Designing a minibinder against a UspA domain

An arginine stood out on one helix of the target, a UspA domain-containing protein, where the starting minibinder met its side chain with an aspartate and its backbone with a hydrogen bond. All structures and binding effects described here were computed estimates, which only experiments could confirm.

Target sequence: MTDLYGAGRDERRPGRIVVGVSGSLGSLAALHRAVAEGRRTGAEVLALLAWIPPGGEHGYRLAPCPPLLATWQDDASARLREALDEAFGGAPAGVRLSAQVIRGDSGPALVHTADRAADLLVVGAGGGSLLRRGLRPSVTAHCVRYASCPVLAVPRPTLHRELEAIHRRNLWHLPTTPAPSH

Starting binder: MSAVERALDYARAMGGRIDATIEPDDDPDLYRLVITVYPPDDDDDDEDNADKIYARFAPDELDDD

Predicted starting complex, target first:
Amino acid sequence: MTDLYGAGRDERRPGRIVVGVSGSLGSLAALHRAVAEGRRTGAEVLALLAWIPPGGEHGYRLAPCPPLLATWQDDASARLREALDEAFGGAPAGVRLSAQVIRGDSGPALVHTADRAADLLVVGAGGGSLLRRGLRPSVTAHCVRYASCPVLAVPRPTLHRELEAIHRRNLWHLPTTPAPSH
Amino acid sequence: MSAVERALDYARAMGGRIDATIEPDDDPDLYRLVITVYPPDDDDDDEDNADKIYARFAPDELDDD
């Protein structure tokens, strides 16, 4: 016997598309893919941005300050709103999109949120600001290791796509990051 | 529908060429499906431009009746 008879709980909860947002170019690509899939399947799309206190949770616990937490949550909400505005310019048509900020590390927060077997977890493939992410952190690797649903990793835009965007804006004198060769 | 079947459905909906492999998972009772989806306009099949879909599964999930 299969999932039709023995797994009624899981079969009754419709899958969602949970997409991780960090504000990078990879986040915009991930948002576009998530919305495209939500339009195709009718699934709700949930954009999730995880945040921690600056300096880390351990540093915060040494001198807890609830008004700072509220400020950081508001900052995270503003960052998420800005990313959605940049990606879509408003509410995208043909899809139910919601947004949530969660205190915690991004990988665990995403895996905890995408807890339905029918979910899809969408993340940008890691690219790296060493200052923001360290040398080795990978939200994608954490999600792949621990998620109970499929994980879609969306690649960073290539230099070719970045150059096309620059030509449209006529800003090619600004510094750009060249794509690595193969 | 199993995690494997859902992952394949997502890959087919994206269009382009797909390549699928199975890797060991960190959990010795599980395997990891890795699907690489190359965009239709990428003649070189550049992995850096490809979406990847991952799904973890137990060996018994492939024998579902």

That arginine was the target's R145, held by the binder's D26 and R56. Nearby, the binder's third strand paired with a target strand, through backbone hydrogen bonds from K52 to the target's A153 and from Y54 to its V151. The binder's first helix lay against the target's E37, R40, A117, A118, L120 and L152. Each mutant was made from, and compared with, the best design so far, called the incumbent.

The first mutant, Y10R, replaced a helix tyrosine that rested on the target's E37 and L120. Predicted affinity decreased. The arginine kept L120 and hydrogen-bonded to the backbone of the target's A118, but the E37 contact disappeared, as did the packing of the binder's M14 on L152. The new bond apparently did not repay the lost packing.

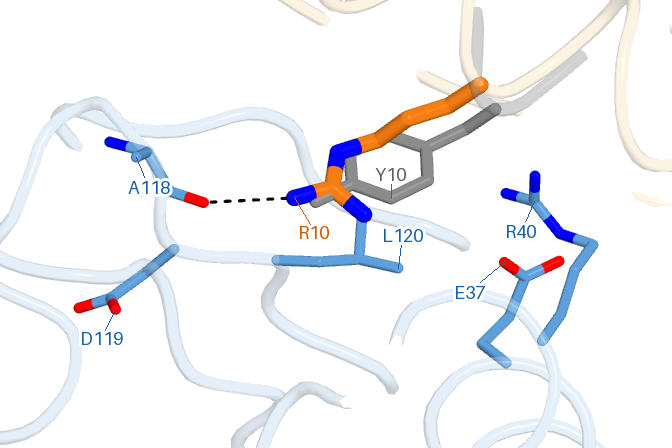
Y10R beside the target's E37, R40, A118 and L120, with the old side chain in gray, the new one in orange and target residues in blue. These views use one predicted model apiece and draw its polar contacts as dashes; the discussion ignores those that don't recur across predictions.

K52R altered a third-strand lysine whose backbone bonded to the target's A153. The edit was predicted to be neutral and was not kept. Arginine made the same bond, as might be expected when the contact belongs to the main chain.

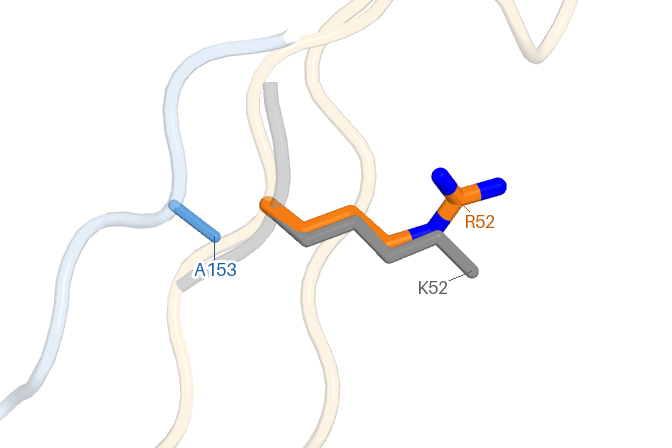
K52R next to the target's A153.

In D46E+Y54I+A55V, the loop residue D46 had no steady partner, Y54 lay on the target's V144 while pairing with V151, and A55 touched its P150. This mutant was a poorer predicted binder. The same contacts persisted, so they did not explain the decline, and no single edit could be blamed.

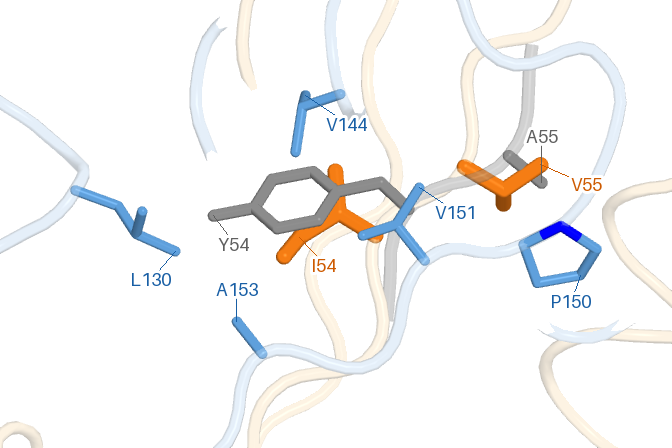
Y54I and A55V with the target's V144, P150, V151 and A153.

A50L enlarged a loop alanine that only grazed the target's A153 and P155. Predicted binding was reduced. Leucine engaged them no more closely, so the extra bulk earned nothing and may have disturbed the approach to the third strand.

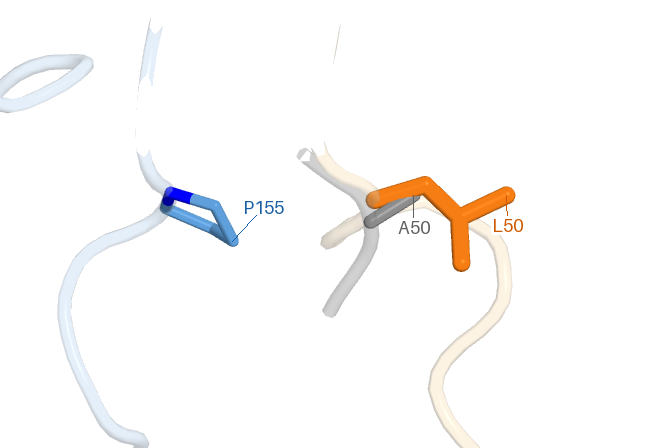
A50L near the target's P155.

Back on the helix, A13L changed an alanine that sat against the target's R40. Predicted affinity fell. Leucine made only marginal contact with R40, suggesting that a small side chain allowed a closer fit here.

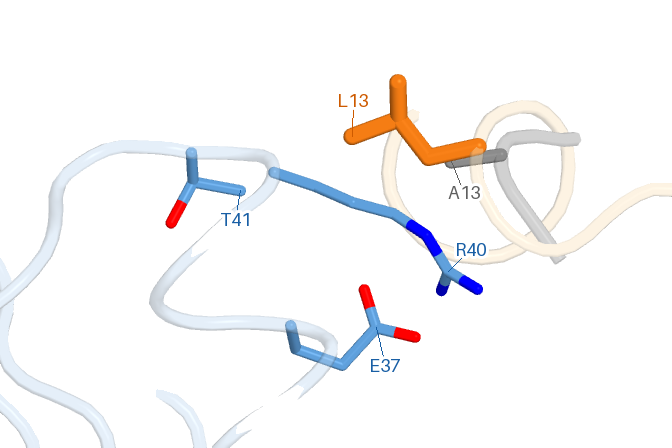
A13L facing the target's E37, R40 and T41.

M14L exchanged the neighbouring methionine, which leaned on the target's L152. Predicted binding was improved, and this mutant became the incumbent. Leucine itself only brushed the target's R33 and L152, but the binder's Y10 gained packing on P150, while its D9 came near the similarly charged E37. The shorter, less flexible side chain may have let the helix settle differently, although its own contacts offered little explanation.

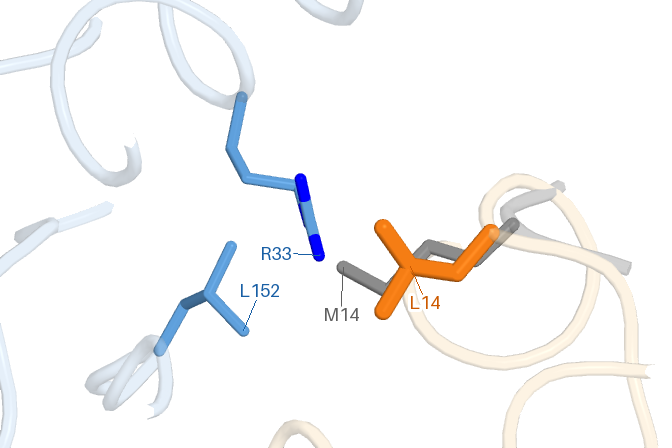
M14L beside the target's R33 and L152.

R6S+N49Q+K52Q came next. R6 had hydrogen-bonded to the backbone of the target's A117, N49 had skimmed its P155, T158 and R161, and K52 had paired with A153. Predicted affinity fell sharply. Q52 preserved the pairing and Q49 lay against R161, but S6 lost the hydrogen bond and, with the binder's A7, now touched P150. The binder's Y10 left P150, and its D9 lost a salt bridge to the target's R40. A displaced helix was a plausible cause, though the edits were not separated.

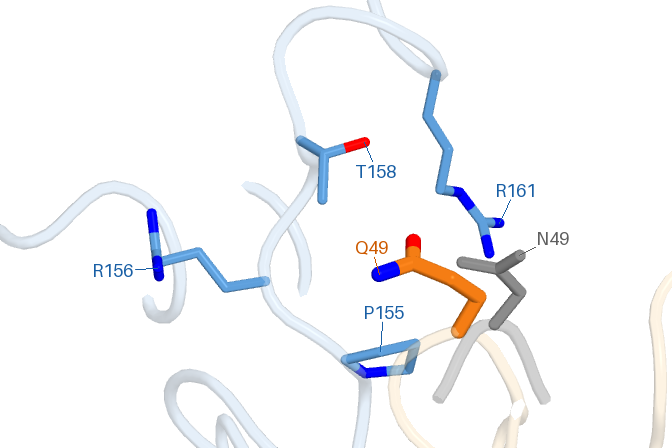
N49Q among the target's P155, R156, T158 and R161.

A50I returned to the alanine at the fringe of the target's A153 and P155. It was predicted to be strongly deleterious. No reliable bound arrangement emerged, so there were no contacts to interpret. Together with the leucine result, this suggested little tolerance for bulk, with isoleucine's branch close to the backbone perhaps especially awkward.

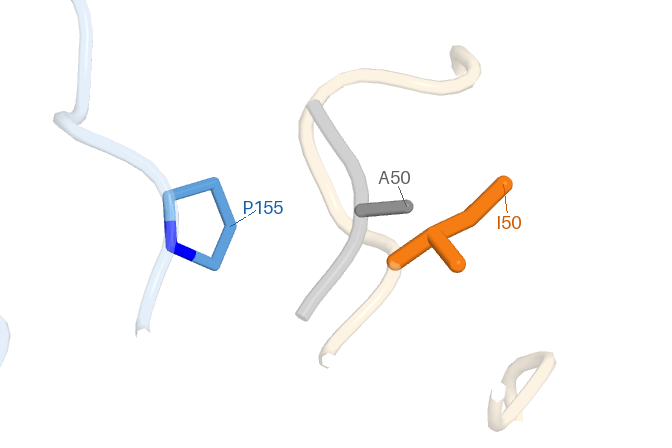
A50I near the target's P155.

D48A removed a loop carboxylate that lightly touched the target's P155 and R156. Predicted binding was essentially unchanged, and the incumbent stayed. Alanine was just as peripheral, grazing P155 and R161, so the charge seemed to contribute little.

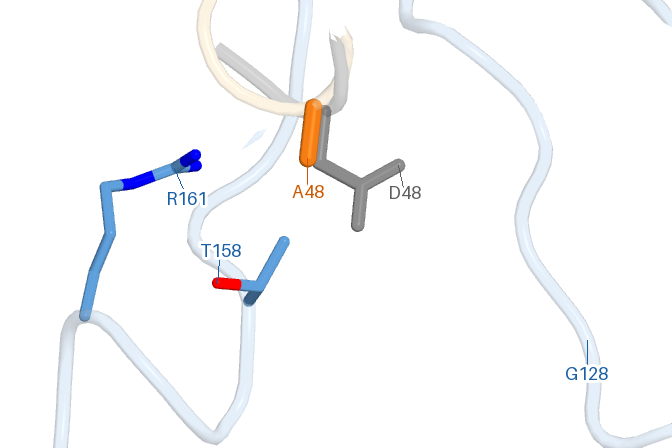
D48A with the target's G128, T158 and R161.

D9T+R32Y replaced the helix aspartate that bridged to the target's R40 near E37, and a second-strand arginine resting on its V144. The result was a far poorer predicted binder. Y32 spread across the target's L131, V144 and R145, and the binder's N49 gained a hydrogen bond to T158, while T9 had no steady partner. Either the lost salt bridge or a poorly accommodated ring could have been responsible.

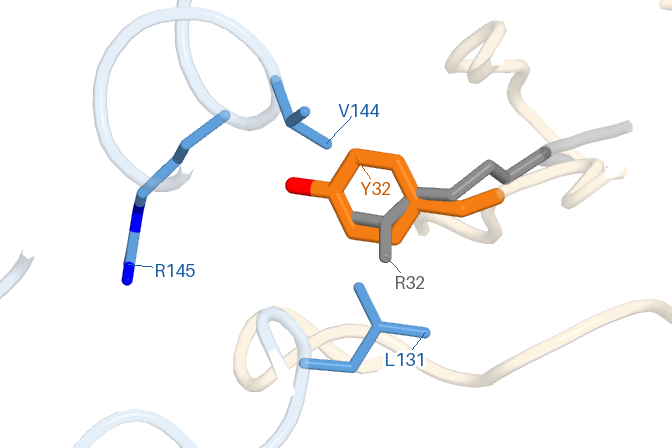
R32Y against the target's L131, V144 and R145.

A3M lengthened an alanine early in the helix that scarcely reached the target's P150. Predicted affinity increased, and the edit was carried forward. Methionine packed against the target's C149 and P150, while the binder's R6 gained packing and a hydrogen bond at A118. A long, flexible, nonpolar side chain probably covered surface that alanine had left open.

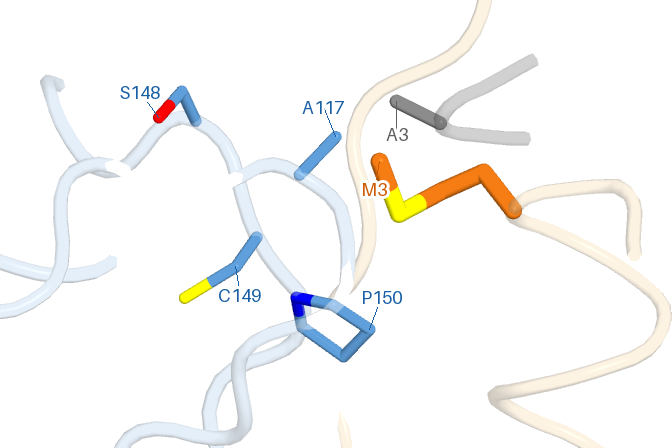
A3M with the target's A117, S148, C149 and P150.

In D48V+I53S+R56H, D48 had been at the edge of the target's P155, I53 had lain on its L152, and R56 had both packed against R145 and bonded to its backbone. Predicted binding was greatly reduced. The complex could not be modelled with confidence. Serine offers little hydrophobic surface and histidine lacks arginine's reach, so both ends of the strand may have suffered, but the blame could not be divided.

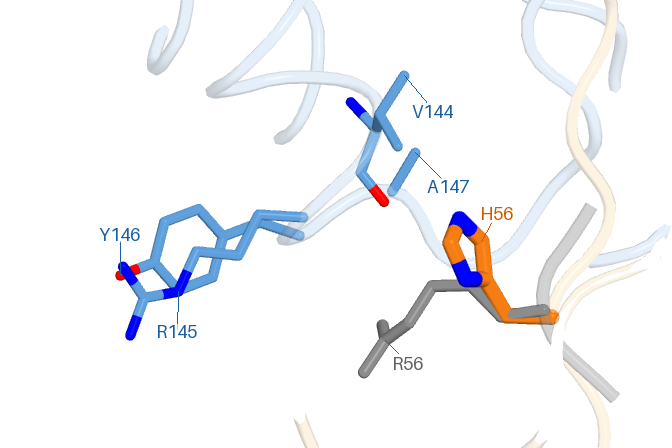
R56H, laid onto the earlier design's pose, beside the target's V144, R145, Y146 and A147.

Y10R+K52I combined edits to the tyrosine on the target's E37 and L120 and the lysine paired with its A153. The combination was predicted to be beneficial and became the incumbent. This time R10 packed on both E37 and L120, formed a salt bridge with E37 and bonded to the A118 backbone, despite the nearby positive charge of the target's R40. I52 kept the strand pairing and touched the target's G128. The binder's M3 and R6 gained packing on A117 and its N49 bonded to R161, while R6 lost its bond to A118 and D51 left P155. Y10R alone had lowered predicted affinity, so the difference could have come from K52I, from the intervening M14L and A3M, or from their combination.

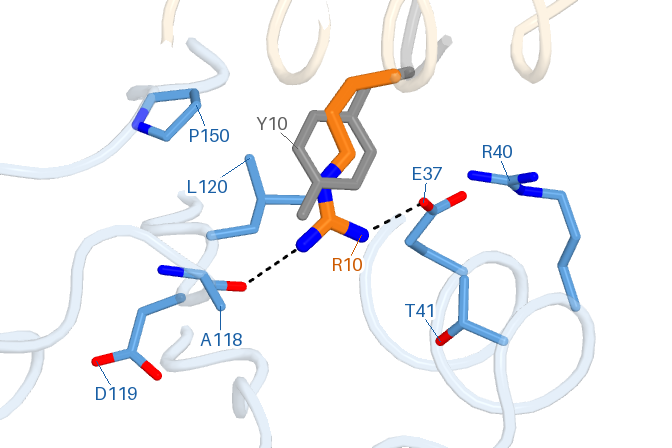
Y10R surrounded by the target's E37, R40, A118, L120 and P150.

D9N+E47D altered two acidic residues: D9, bridged to the target's R40, and the loop residue E47, which touched its S129 and bridged to R132. Predicted affinity decreased steeply. Neither replacement held a steady contact, and the binder's R10 stopped packing on E37. Asparagine lacks the charge and aspartate has less reach than glutamate, which probably broke the bridges, though the cost of each remained unknown.

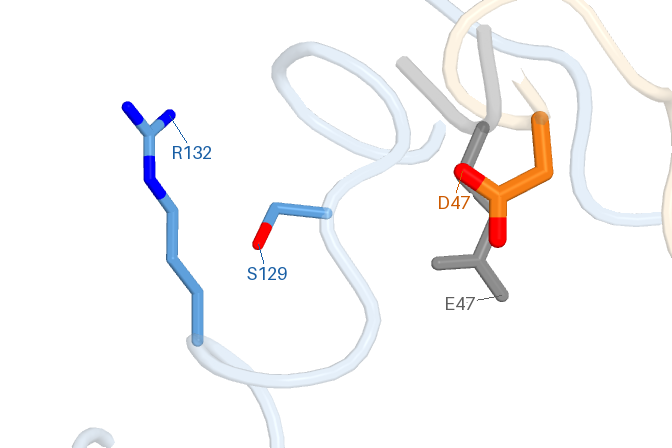
E47D near the target's S129 and R132.

E47P+D51Y+I53V changed that same glutamate, along with D51, which packed on the target's R33 and L152 and formed a salt bridge with R33, and I53, which also lay on L152. Predicted affinity rose, and all three edits were retained. Y51 covered the target's R33, L152, V154 and P155, and the binder's L14 now packed on R33. P47 barely reached R132, and V53 only skimmed P150, V151 and L152. An aromatic ring on this largely nonpolar patch may have outweighed the lost salt bridges, and proline may have stiffened the loop, but neither was tested alone.

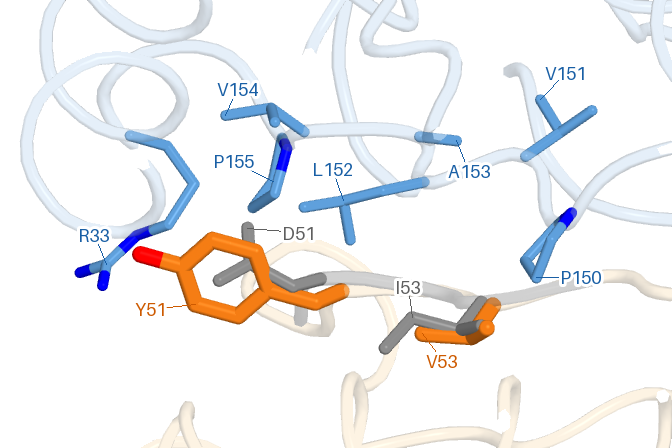
D51Y and I53V along the target's R33 and P150 through P155.

E5Q neutralised a helix glutamate with no steady target contact. Predicted affinity stayed about level, and the edit was left out. Glutamine found no partner either. The binder's D9 lost both its bridge to R40 and its unfavourable proximity to E37, a caution against blaming the earlier large declines on that bridge alone.

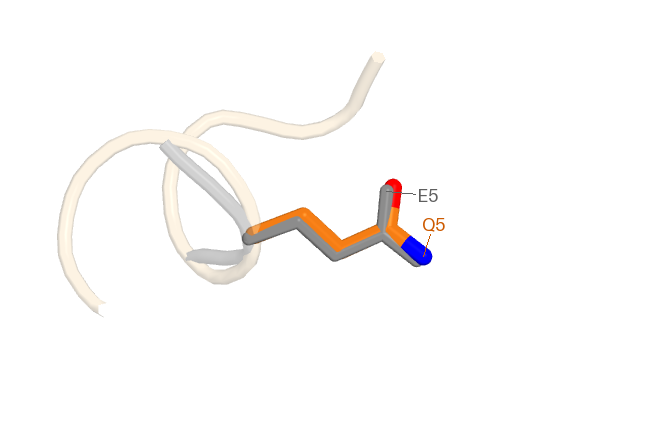
E5Q, with no target residue close enough to be drawn.

The best design overall carried A3M+Y10R+M14L+E47P+D51Y+K52I+I53V. It was a far better predicted binder than the start, with a confidently modelled interface.

Final binder: MSMVERALDRARALGGRIDATIEPDDDPDLYRLVITVYPPDDDDDDPDNAYIVYARFAPDELDDD

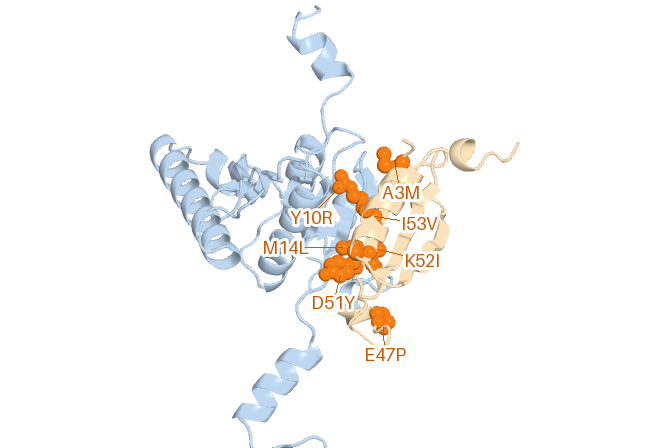
The final complex, with the target in pale blue, the binder in pale orange and side chains that differ from the start as orange spheres.

The predictions favored a binder that paired its third strand with the target's V151 and A153, through positions 54 and 52, and added nonpolar cover around that pairing. Methionine at binder position 3 suited the target's C149 and P150, and leucine was preferred to methionine at 14. Tyrosine at 51, over the target's R33, L152, V154 and P155, and isoleucine at 52 were favored within combined edits. The binder's Y54 and R32 remained on V144.

Among polar contacts, the favored design kept the binder's D26 and R56 on the target's R145, R6 against A117 and A118, and D9 opposite R40. Arginine at 10 was favored only in a setting where it also bridged to E37. The predictions argued against bulky replacements for the alanines at 13 and 50, and, less specifically, against the combinations that replaced R6, D9, R32, Y54 or R56.